Q: The target is an HD-GYP domain-containing protein from a Candidatus Rokubacteria bacterium.

Target sequence: MAARIDGGSGDELTGAYRRLNAAYQQTLRYAEDVRRLYQQVQRAIYQSLLGLANALEAKDAYTKGHSERVGAWSRGVAAALGLSPADIDMIGRAGLLHDIGKIGIPEAVLRKPGPLENEEWMVMRNHPLIGAQIVAPFDFFAAGALMIRHHHERGDGSGYPDGLVGDEIPIGSRIIAVADVYDALTSSRPYRAALPHATVIARLGEAAGRTLDEDAVVAFVDLIQTLSTTGPDVGARPVQSATGRPPLR

Starting minibinder sequence: EEDEEFDLLRLKIFYSILVYAKKNGILKLSEEEIEDMYKEAASAGDDSFEKFQEKFEKAYRKQ

A: All structures and binding changes here are computed predictions, unconfirmed by measurement.

Q: The first candidate changes the binder's Y to L at position 20, in helix 1. The tyrosine hydrogen-bonds to the backbone of target Q133 and rests against P137. Is this likely to make the binder stickier?

A: No, it is predicted to be less sticky, so the starting design remains the current lead. Leucine still meets target P137, but its side chain cannot make the hydrogen bond, which probably contributes to the decline. Binder N24 also loses its hydrogen bond to target Q133, and binder R61 its salt bridge to target E107.

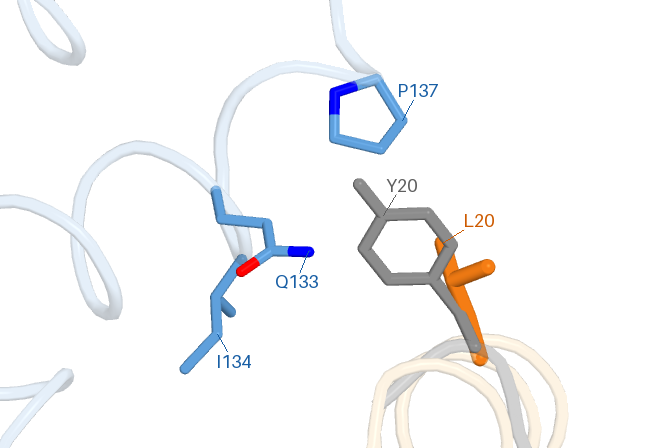
Y to L at position 20 near target Q133, I134 and P137, with the old side chain gray, the new one orange and target residues blue. Throughout, dashed lines are the polar contacts of just the one model drawn; the text counts only contacts that most of the models share.

Q: Take L to Y at position 27, a loop residue touching target I103, with E to D at position 57, in helix 3 against target A55 and K59. Which bin fits: stronger binder, weaker binder or no change?

A: A much weaker binder, by prediction. No reliable bound arrangement emerges, so contacts cannot show whether the bulkier ring or the shorter acid is responsible.

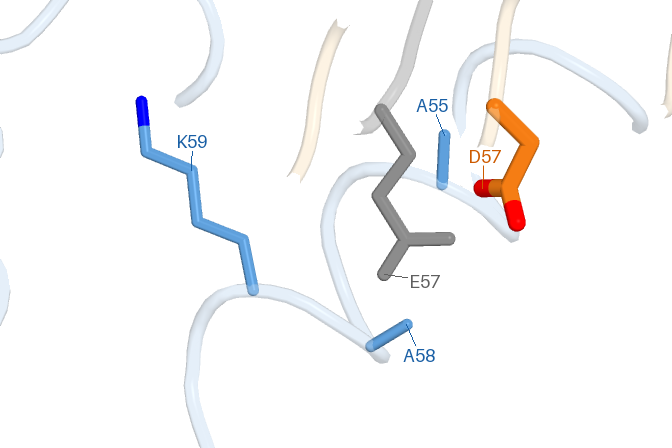
E to D at position 57, with target A55, A58 and K59.

Q: In helix 1, binder F14 touches target S48 and L52, while binder I17 touches target S48, L49 and F138. How would you tag F to T at position 14 with I to Y at position 17: better, worse or tie?

A: Worse, by a large predicted margin. T14 keeps target L52, and Y17 meets target L49, I134 and F138, but neither touches S48. This largely nonpolar patch may fit the original shapes more closely, though the two effects cannot be separated.

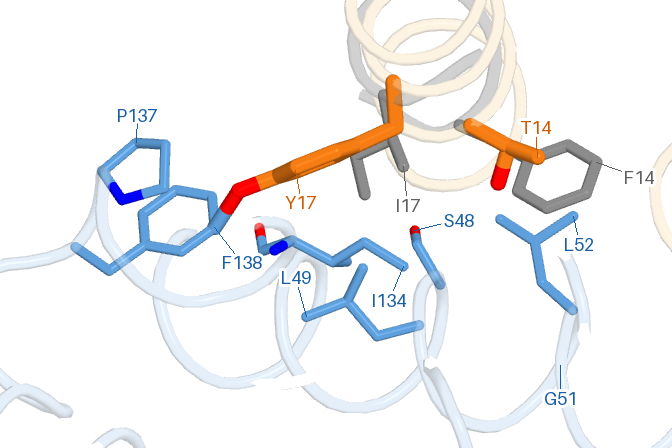
F to T at position 14 and I to Y at position 17, with target S48, L49, L52, I134 and F138.

Q: Binder R61, in helix 3, hydrogen-bonds to the backbone of target L56 and forms a salt bridge with E107, close to target R111. Tell me if R to A at position 61 compromises binding.

A: It doesn't; predicted binding strengthens, and this becomes the current lead. Alanine only grazes target K59 and E107. Elsewhere, binder I17 and L18 gain contact with target L52, while some contacts disappear, including binder Q53's hydrogen bond. Relieving repulsion from the target's positive R111 may outweigh the lost bonds, since an exposed salt bridge often contributes little.

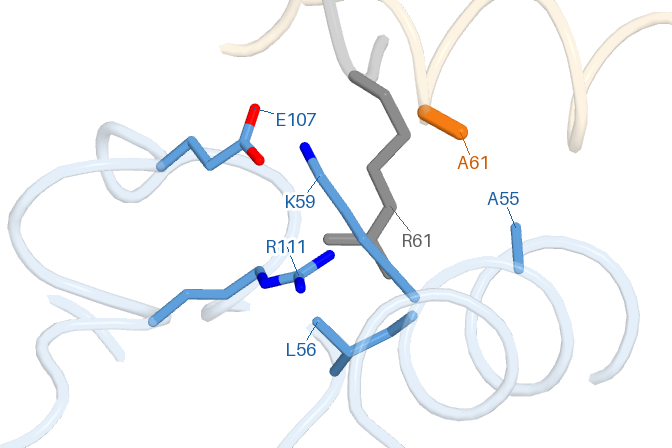
R to A at position 61, with target L56, K59, E107 and R111.

Q: Can you tell me whether Y to F at position 20 with E to D at position 57 damages the interface? In the current lead, the tyrosine touches target Q133 and P137 and bonds to the Q133 backbone; the glutamate touches target A55.

A: Yes, predicted binding suffers badly, and the binder has no dependable placement. Phenylalanine lacks the bonding hydroxyl and aspartate has less reach than glutamate, so either could contribute.

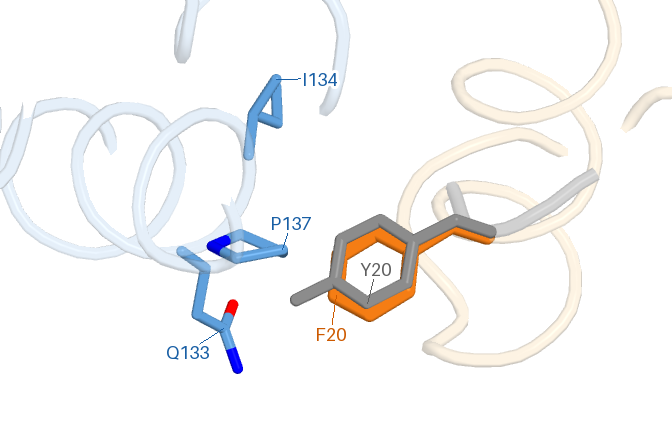
Y to F at position 20, with target Q133, I134 and P137.

Q: Binder F6, in helix 1, lies against target R43, A44 and Q47. Is F to Y at position 6 likely to make the binder stickier?

A: No, predicted binding is about unchanged, and F6 stays. Tyrosine keeps those neighbors, reaches target Q40 and hydrogen-bonds to Q47 and the A44 backbone. The new bonds may only repay the cost of taking polar groups out of water.

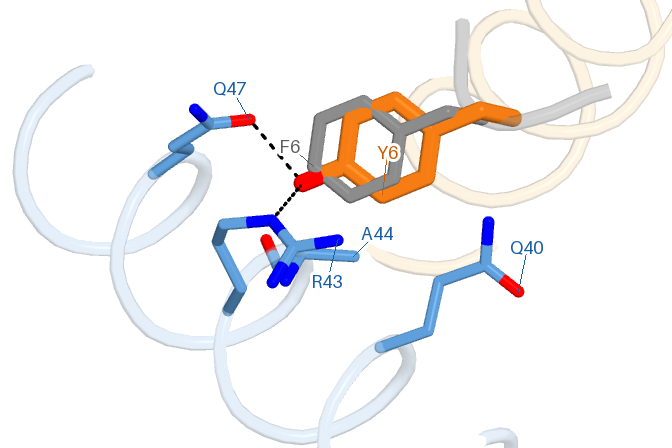
F to Y at position 6, with target Q40, R43, A44 and Q47.

Q: Binder L27 now just brushes target I103, and binder F56, in helix 3, contacts target A55 and I103. Sort L to A at position 27 with F to R at position 56: stronger, weaker or no change?

A: Far weaker in the prediction, with no trustworthy complex to inspect. Placing a charge against nonpolar residues is a plausible cause, but trimming the leucine may also matter.

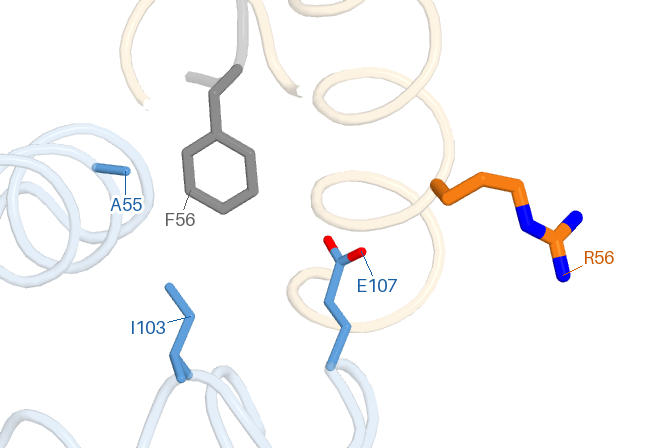
F to R at position 56, overlaid on the earlier design's pose, with target A55, I103 and E107.

Q: Binder A61 makes only glancing contact with target K59 and E107. Is A to Q at position 61 better, worse or a tie?

A: A predicted tie, so alanine stays. Glutamine touches target A58 and K59 and hydrogen-bonds to the A58 backbone without evident benefit. That fits the idea that the earlier gain comes from removing arginine.

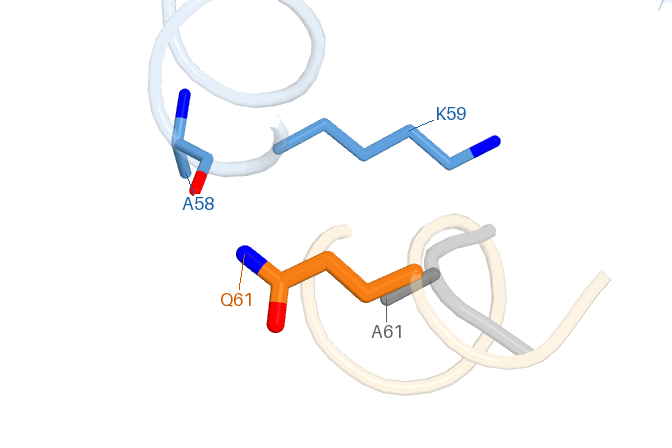
A to Q at position 61, with target A58 and K59.

Q: Tell me if L to I at position 9 with F to Q at position 56 compromises binding. The leucine, in helix 1, touches target V41 and A44; the phenylalanine touches target A55 and I103.

A: Yes, predicted binding is severely compromised, and the binder's position is uncertain. Both candidates that put a polar residue at 56 fare badly, suggesting a need for nonpolar contact there. Neither isolates that change, however, and isoleucine's branching near the backbone suits helices less well than leucine's shape.

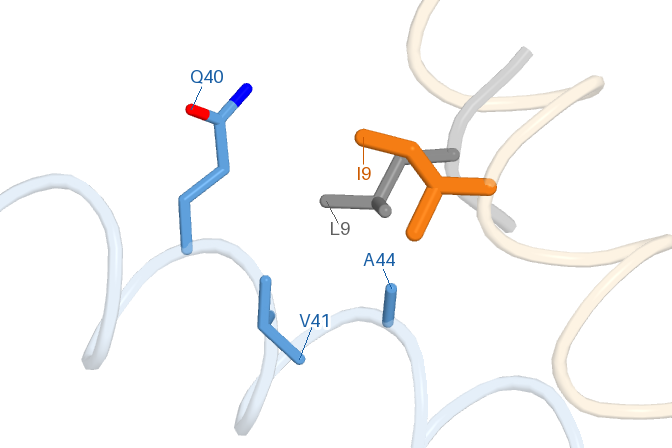
L to I at position 9, with target Q40, V41 and A44.

Q: Binder I17 sits among target S48, L49, L52 and F138. Would I to K at position 17 damage the interface?

A: Yes, binding is expected to suffer greatly. No convincing bound structure shows where the lysine goes, but this mutation stands alone. Burying a charge among leucines and a phenylalanine is the likely penalty.

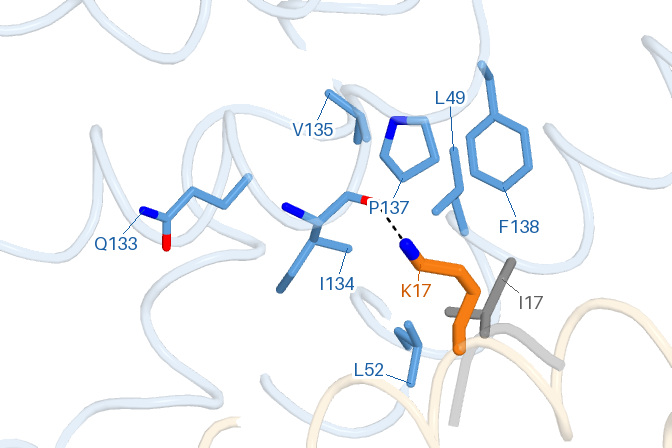
I to K at position 17, with target L49, L52, I134 and F138.

Q: Binder R10, in helix 1, touches target A44 and Q47, hydrogen-bonds to Q47 and has a backbone hydrogen bond with S48. Binder I26, in the loop, touches target I130, Q133 and I134. Is R to K at position 10 with I to W at position 26 likely to make the binder stickier?

A: Yes, it is predicted to be stickier, and both mutations enter the current lead. Lysine preserves arginine's contacts, while tryptophan keeps isoleucine's and adds target G104. Binder Q53 regains its hydrogen bond, though binder I17 loses target L52 and F138. The broad ring may cover this mostly nonpolar patch more fully, but neither mutation can take sole credit.

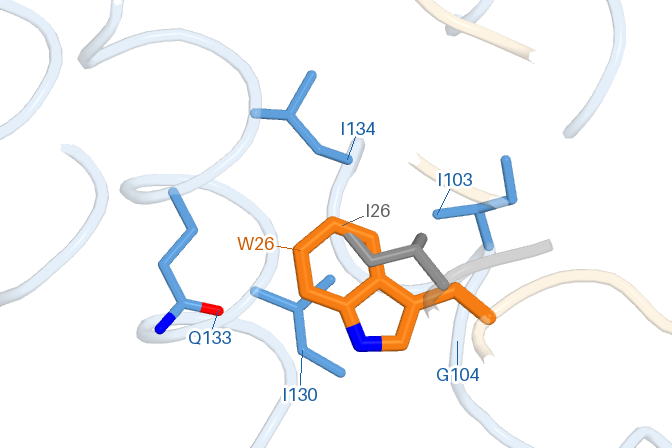
I to W at position 26, with target I103, G104, I130, Q133 and I134.

Q: Binder A42, in helix 2, has no lasting contact with the target. Where does A to K at position 42 belong: stronger, weaker or no change?

A: No change is predicted, and the mutation is left behind. Lysine finds no consistent partner either, probably because this position lies outside the interface.

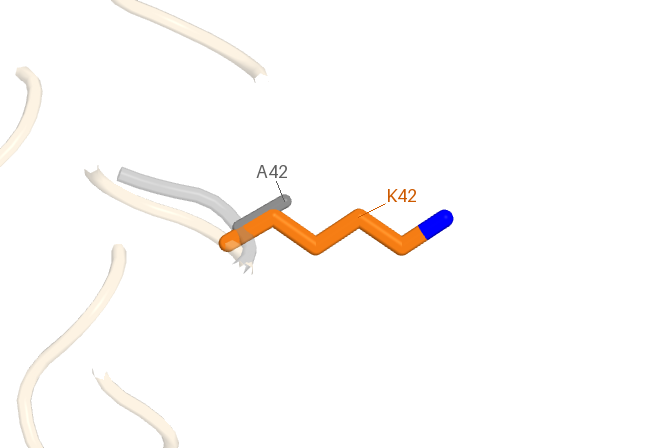
A to K at position 42, with no target residue near enough to draw.

Q: Binder E1, at the chain's tip, has no regular target contact. Binder Q53, in helix 3, touches target G51 and hydrogen-bonds to its backbone. Tag E to M at position 1 with Q to V at position 53: better, worse or tie?

A: Better, by prediction, making this the current lead. Methionine skims target L37 and Q40, while binder F6 loses Q40. Valine stays against target G51 without the hydrogen bond. A compact nonpolar group may suit the surface that glycine leaves open, although the methionine could also contribute.

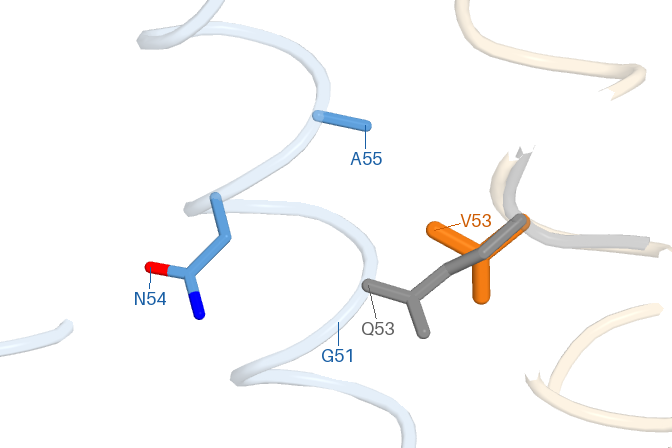
Q to V at position 53, with target G51, N54 and A55.

Q: Binder A61 now scarcely reaches target K59. Tell me if A to S at position 61 compromises binding.

A: No, predicted binding is intact and about the same, so alanine remains. Serine rests against target K59. Like glutamine, it is uncharged, and this position seems indifferent among the neutral residues tried.

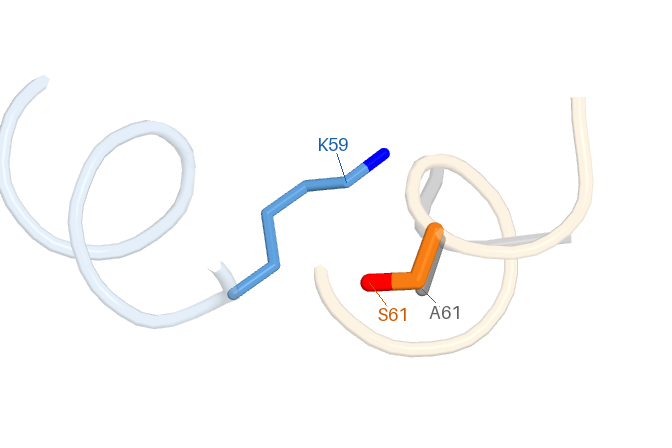
A to S at position 61, with target K59.

Q: Binder W26 covers target I103, G104, I130, Q133 and I134, and binder F49, in helix 3, touches target S48. Can you say whether W to N at position 26 with F to L at position 49 damages the interface?

A: Yes, computed binding falls sharply, with no credible placement of the binder. Small, polar asparagine probably cannot replace the ring's nonpolar surface, but the change at 49 may share the blame.

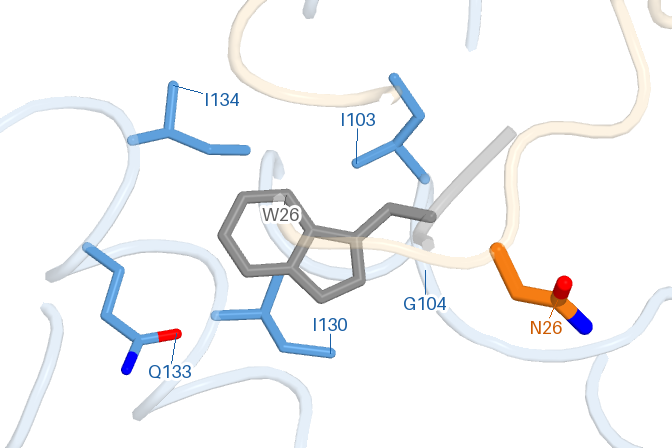
W to N at position 26, overlaid on the earlier design's pose, with target I103, G104, I130, Q133 and I134.

Q: Is F to Q at position 14 with L to F at position 27 likely to make the binder stickier? Binder F14 contacts target S48 and L52, and binder L27 contacts target I103.

A: No, it is predicted to be far less sticky. Glutamine keeps target S48 but loses L52. F27 still meets target I103, while binder W26 loses that contact and binder V53 leaves target G51. Poorer coverage of L52 or crowding in the loop could explain the drop.

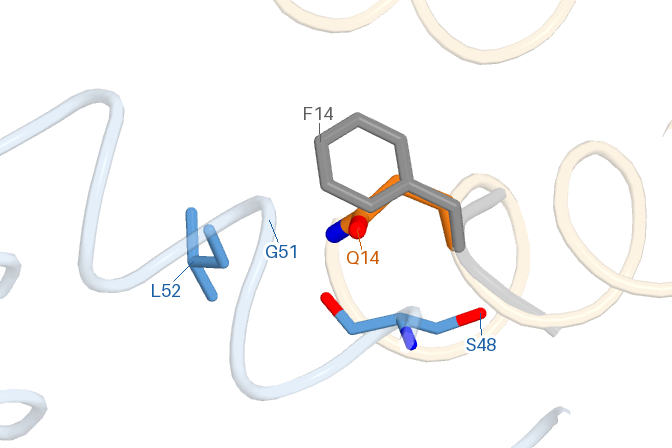
F to Q at position 14, with target S48, G51 and L52.

Q: Binder I13, in helix 1, lies against target A44, I45 and S48, and binder E57 against target A55. Sort I to V at position 13 with E to D at position 57: stronger, weaker or no change?

A: Much weaker, as modelled, so the current lead stands. Valine loses target A44, aspartate keeps A55, and binder W26 loses target I103. These modest shifts hardly explain so large a drop. Every candidate carrying D57 fares badly, which casts suspicion on it, but it never appears alone.

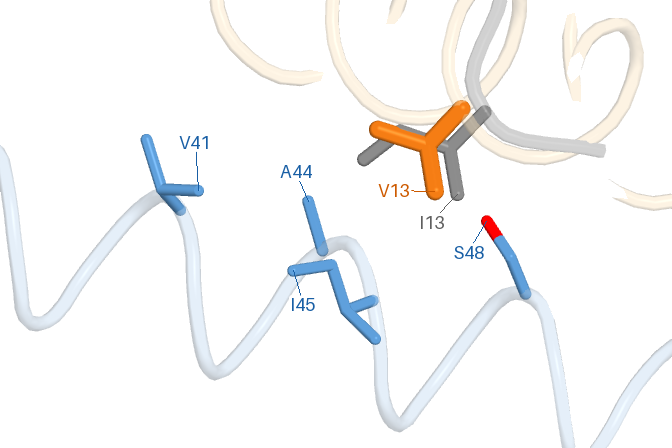
I to V at position 13, with target V41, A44, I45 and S48.

Q: Which design is best overall?

A: The one combining E to M at position 1, R to K at position 10, I to W at position 26, Q to V at position 53 and R to A at position 61. It is predicted to bind far better than the start, with a confidently modelled interface.

Final sequence: MEDEEFDLLKLKIFYSILVYAKKNGWLKLSEEEIEDMYKEAASAGDDSFEKFVEKFEKAYAKQ

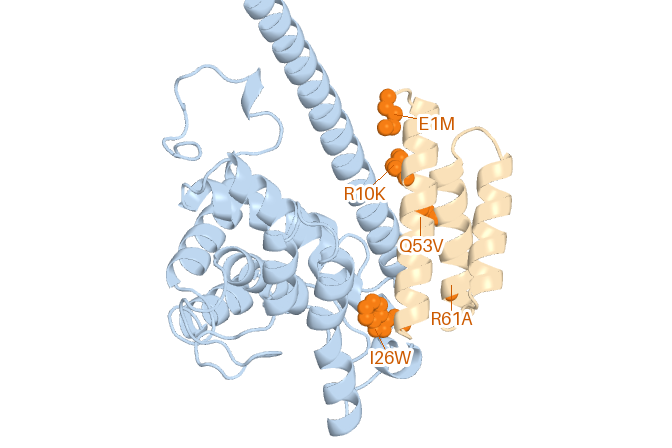
The whole final complex, with the target pale blue, the binder pale orange and side chains that differ from the start as orange spheres.

Q: What does this target want from a binder?

A: The predictions favor a mostly nonpolar face. In helix 1, binder F6, L9, I13, F14 and I17 follow the target helix from V41 to L52, with tyrosine tolerated at 6. Binder K10 and Y20 supply hydrogen bonds to target Q47 and the Q133 backbone, respectively. In the loop, the favored design has a large aromatic at 26, spanning target I103 to I134, and leucine at 27. In helix 3, it sets nonpolar F49, V53 and F56, along with E57 and Y60, against target residues from S48 to K59. Position 61 does better with a neutral residue than with arginine.

The clearest things to avoid are lysine at 17 and leucine at 20. From paired mutations only, the predictions also disfavor polar replacements at 14, 26 and 56, and aspartate at 57. Extra hydrogen bonds at 6 or 61 bring no predicted gain.